User: The target is an acylphosphatase from Roseobacteraceae.

Target sequence: MTRPIATEARIRGRVQGVAFRAWTQAQAEKQELRGWVTNNPDGSVSALFVGPKAIVDDMVAQLWGGPGAAVVEDVAAREVDIPAELPEVFMILR

Starting nanobody: DVQLVESGGGLVQPGGSLRLSCAASESFFIKNVMAWYRQGPGEQRELVAVINKEGKTRYADSVKGRFTISRDNAKNMVYLLMSNLRPEDTAVYYCNRVSSEPWGQGTQVTVSS

Reply: Every structure and binding effect here is computed, a judgment drawn from a model's prediction of the interface rather than from measurement.

User: Numbering each chain sequentially, round one makes V33I, V50A and S99H in the binder. Val33 rests on the target's Trp64, Val50 grazes Ala61 and Trp64, and Ser99 hydrogen-bonds to Gln31 and Gln62. What happens?

Reply: The variant underperforms badly in silico and has no reliable binding pose. Any of the three size changes could spoil the fit.

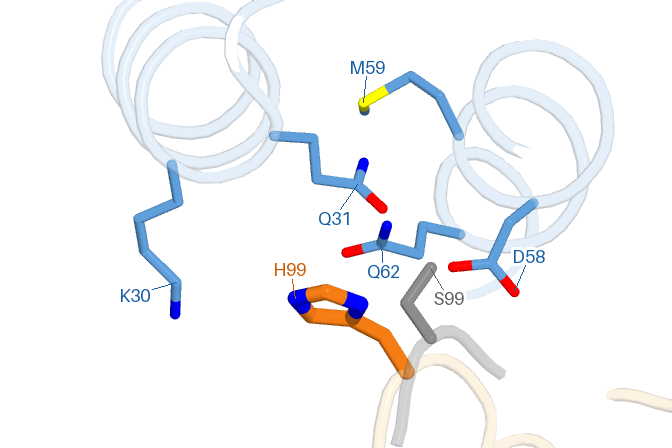
S99H near target Gln31, Asp58 and Gln62, with the old side chain gray, the new one orange and target residues blue. These views use one predicted model apiece and draw its polar contacts as dashes; the text goes by what most predictions agree on, which may be fewer bonds.

User: What about V33T and S99N, at the same Trp64 and glutamine contacts?

Reply: The calculation disfavors them, and the pose is uncertain. Threonine puts a hydroxyl against a ring that may prefer hydrocarbon, though Asn99 could also be responsible.

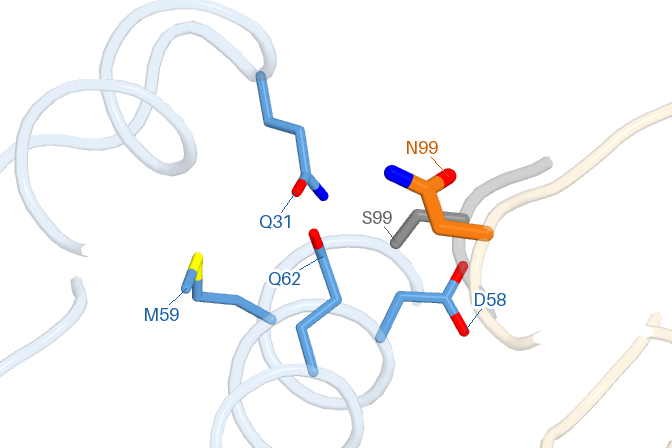
S99N beside target Gln31, Asp58 and Gln62.

User: Next are R58D and S99W. The binder's Arg58, in CDR2, lies on Trp64 and hydrogen-bonds to the target's Val75 backbone.

Reply: They are strongly disfavored, with no dependable pose. Aspartate is probably too short to cover Trp64, and tryptophan may crowd the glutamines.

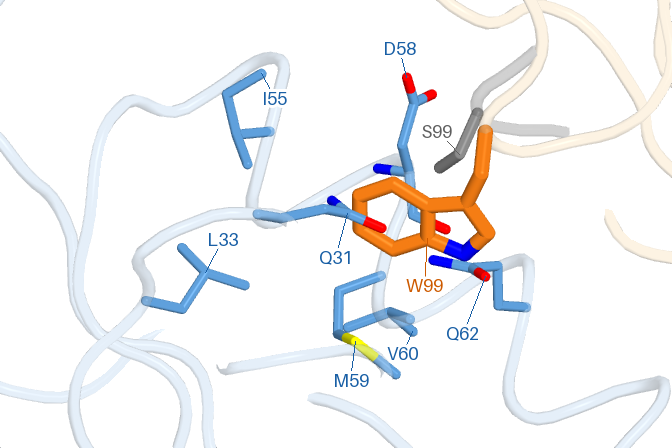
S99W laid onto the earlier pose, near target Gln31, Asp58 and Gln62.

User: And N52K, K53R and K56T? Asn52 hydrogen-bonds to the target backbone at Trp64 and Val72, and Lys53 at Gly65 and Ala70. Lys56 lies on Trp64 and forms a salt bridge with Glu73.

Reply: This set underperforms by a wide margin and cannot be placed confidently. One plausible cost is losing Asn52's compact amide, which suits hydrogen bonding to exposed backbone.

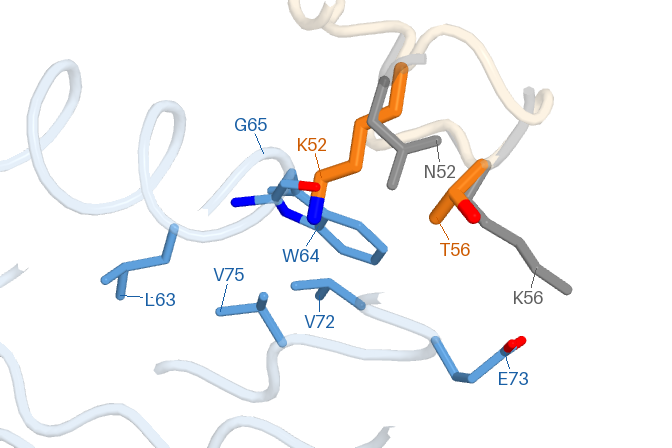
N52K and K56T laid onto the earlier pose, near target Trp64, Val72 and Glu73.

User: How do K56V and S99N fare, replacing that salt bridge and the serine by the glutamines?

Reply: They underperform in silico, leaving the pose in doubt. Asn99 has now appeared in two disfavored variants, but never alone.

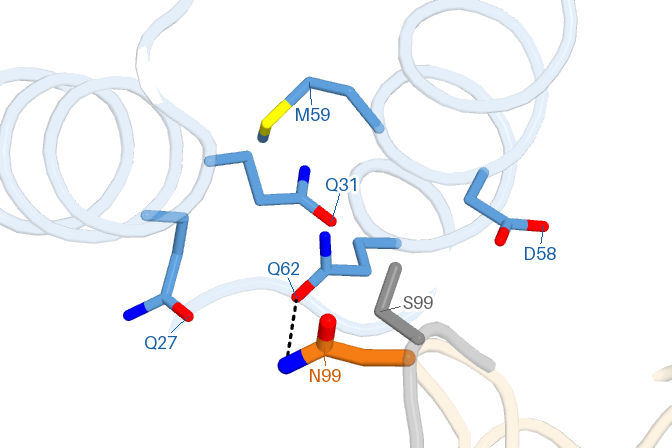
S99N with target Gln31, Met59 and Gln62.

User: Now R58Q and S99P, changing the arginine on Trp64 and that same CDR3 serine?

Reply: The calculation strongly favors this pair, which becomes the parent sequence. Gln58 keeps the Trp64 packing and the Val75 backbone bond, and adds a hydrogen bond to Trp64. Pro99 gives up serine's hydrogen bonds but sits against Gln62, while the binder's Ser100 gains a bond to target Asp58. The new bonds or a stiffer loop could explain the gain.

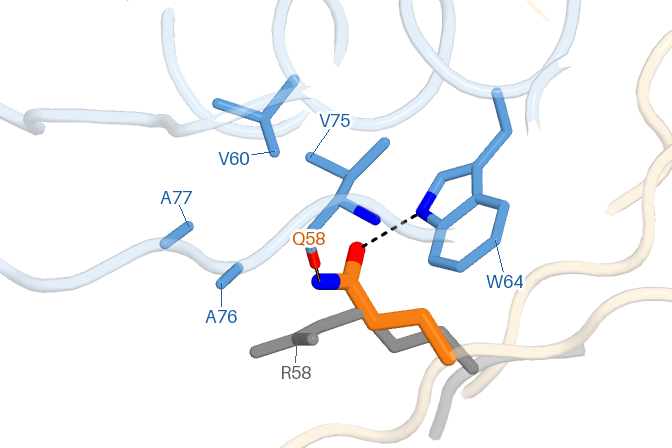
R58Q beside target Val60, Trp64 and Val75.

User: Then come E54R and K56G. In this parent, Glu54 only brushes the target's Val71, and Lys56 lies against Trp64 and Glu73.

Reply: The pair outperforms the parent in silico and is carried forward. Arg54 settles on Val71, while Gly56 hardly reaches Trp64. The bonds from Gln58 to Val75 and from Ser100 to Asp58 disappear, so neither seems essential. Arginine's long stem may cover valine better, or glycine may relax the CDR2 turn.

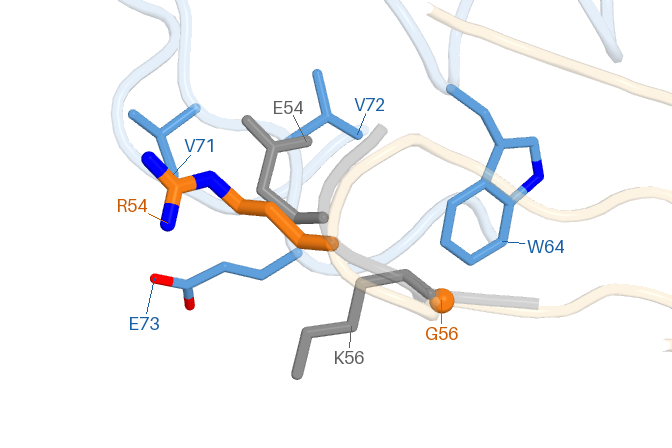
K56G and E54R near target Trp64, Val71 and Glu73.

User: What of N32P and P99A? Asn32, in CDR1, has no lasting target contact, and Pro99 touches Gln62.

Reply: The calculation rates them about level with the parent sequence, which stays. Pro32 makes no steady contact either. Ala99 touches both Asp58 and Gln62, and the binder's Val98 picks up Asp58, without a net benefit. Proline's ring appears dispensable at 99.

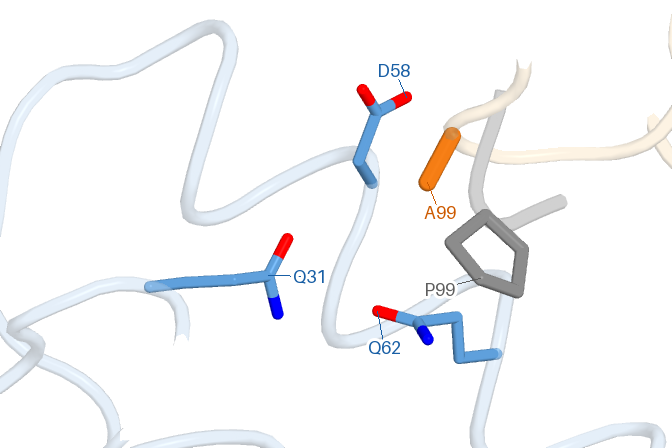
P99A near target Gln31, Asp58 and Gln62.

User: Next, G56L and Q58L. Gly56 skims Trp64, and Gln58 both packs against it and hydrogen-bonds to it.

Reply: These are heavily disfavored, and no clear pose emerges. Leucine cannot supply glutamine's hydrogen bond, and it may also strain the turn at 56.

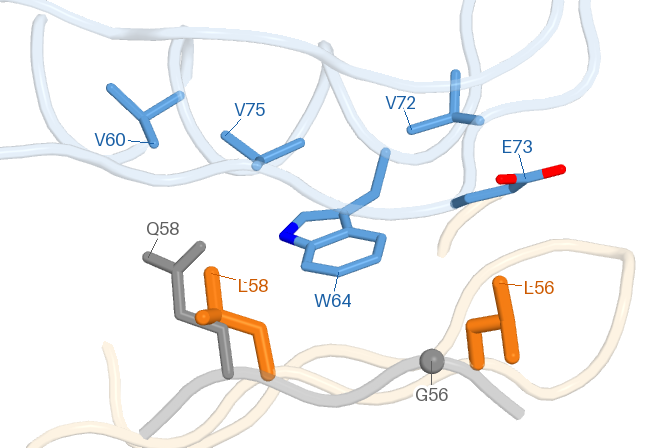
Q58L and G56L around target Trp64, Glu73 and Val75.

User: And V33M, R54G and P99S, whose current residues rest on Trp64, Val71 and Gln62 respectively?

Reply: The trio falls far behind in silico, without a trustworthy pose. Glycine removes the side chain covering Val71, methionine may be too long beside Trp64, and serine may loosen CDR3.

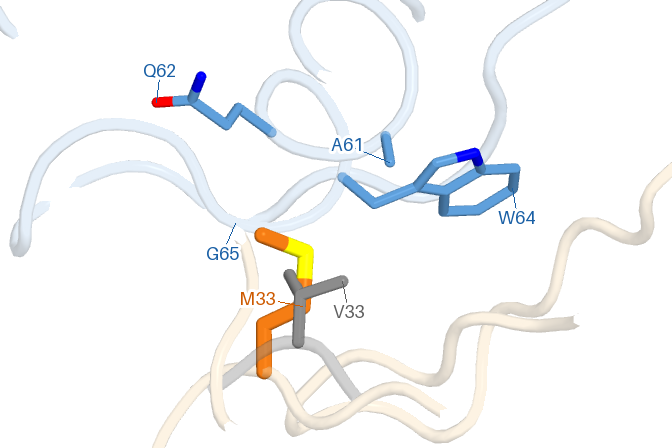
V33M near target Ala61, Trp64 and Gly65.

User: How about V50L and N52D? Val50 now sits against Ala61 and Trp64, and Asn52 still bonds to the target backbone.

Reply: The calculation disfavors them sharply and finds no convincing pose. Aspartate lacks the amide that donates hydrogen bonds to backbone carbonyls, and leucine may overfill valine's space.

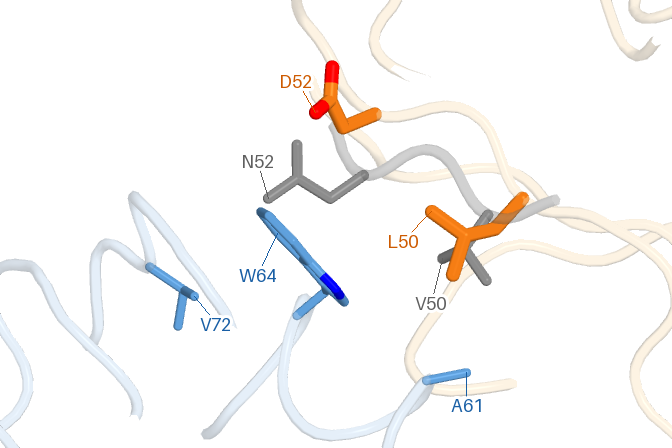
V50L and N52D with target Ala61, Trp64 and Val72.

User: Suppose V50L comes with P99L and S100V instead? Pro99 is on Gln62, and Ser100 just grazes target Asp58.

Reply: That also underperforms severely, with the pose unresolved. All three side chains grow, so crowding against the target helix is a reasonable guess.

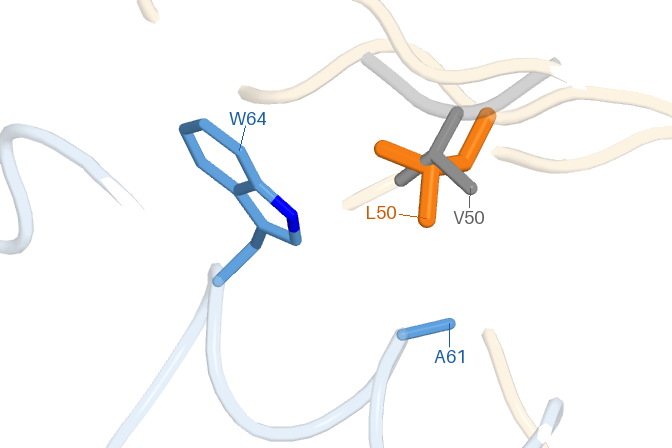
V50L beside target Ala61 and Trp64.

User: What about N52D, G56E and P99I, at the backbone-binding asparagine, the glycine near Trp64 and the proline on Gln62?

Reply: They are disfavored by a large margin, again with no firm pose. Two new acids near the target's Glu73 could be repelled, and isoleucine may be too bulky at 99.

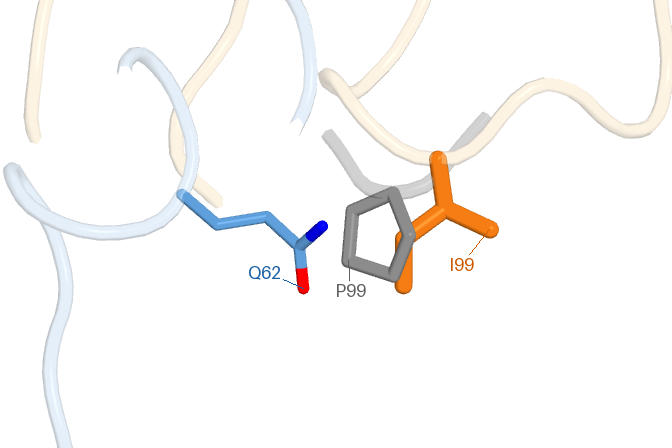
P99I laid onto the earlier pose, beside target Gln62.

User: Now F28I, N32P and P99A. Phe28 and Asn32 have no regular target contact, while Pro99 meets Gln62.

Reply: This variant outperforms the parent sequence in silico and replaces it. Ala99 touches Asp58 and Gln62, while Ile28 and Pro32 make no steady contact. Since N32P with P99A was neutral, F28I appears to make the difference, at least alongside those two. The contacts do not explain why.

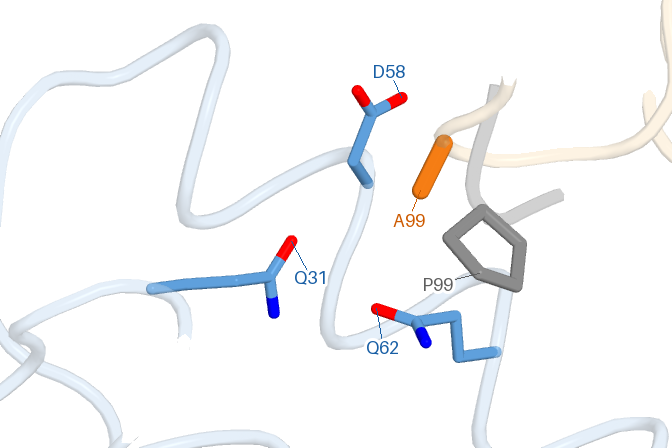
P99A with target Gln31, Asp58 and Gln62.

User: And I30G, K53R and S100A? None of these residues consistently touches the target in the present parent.

Reply: The calculation sees essentially no change, so the parent is kept. The replacements form no lasting contacts, and Ala99 loses its contact with Gln62. These positions seem tolerant, probably because they lie outside the core interface.

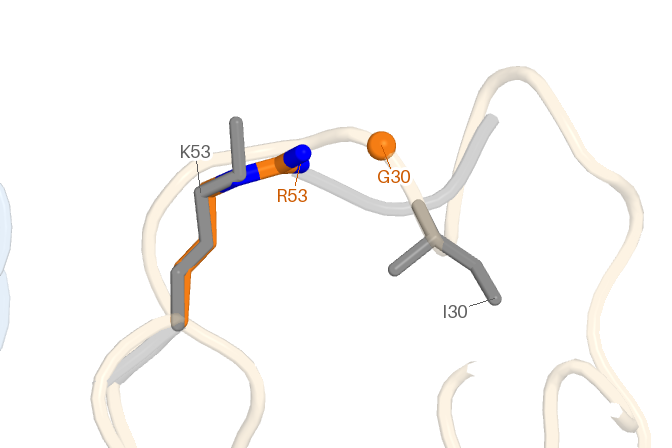
I30G and K53R, with no target residue close enough to be drawn.

User: What about V50F and R54K? Val50 lies on Ala61 and Trp64, and Arg54 on Val71.

Reply: The pair underperforms greatly in silico. Phe50 still contacts Ala61 and Trp64, but Lys54 scarcely reaches Val71. The binder also loses Asn52's bond to the Val72 backbone, Gln58's bond to Trp64 and Ala99's contact with Asp58. The larger ring may wedge the surfaces apart, although lysine could share the blame.

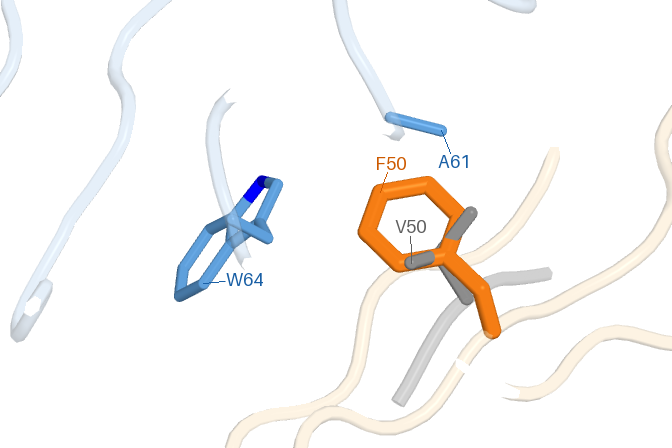
V50F against target Ala61 and Trp64.

User: Which design comes out best overall?

Reply: The one from round fourteen, carrying F28I, N32P, E54R, K56G, R58Q and S99A. It far outperforms the start in silico, with a confidently predicted interface.

Final sequence: DVQLVESGGGLVQPGGSLRLSCAASESIFIKPVMAWYRQGPGEQRELVAVINKRGGTQYADSVKGRFTISRDNAKNMVYLLMSNLRPEDTAVYYCNRVASEPWGQGTQVTVSS

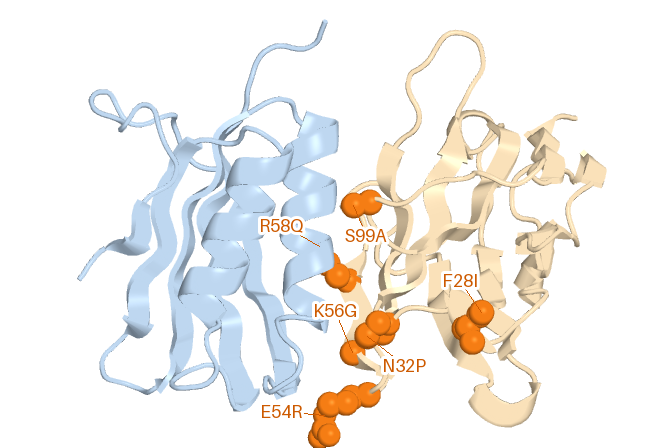
The final complex, with the target pale blue, the binder pale orange and side chains that differ from the start as orange spheres.

User: So what does this target want from a binder?

Reply: The predictions favor a close fit around the target's Trp64. The binder surrounds it with valines at 33 and 50 and neutral amides at 52 and 58: Asn52 bonds to the backbone of Trp64 and Val72, and Gln58 to Trp64. Arg54 covers the target's Val71, with glycine nearby at 56.

Along the target helix, framework Tyr37 hydrogen-bonds to Asp58 and framework Leu47 rests on Asp57. Binder Val98 packs against Asp58, Ala61 and Gln62, and position 99 does best with compact alanine or proline. Away from the interface, isoleucine is favored at 28.

The calculations argue against resizing the valines at 33 and 50, putting charge at 52, placing aspartate or leucine at 58, or adding bulk at 99. Those swaps all came in combinations, so each individual warning is an inference.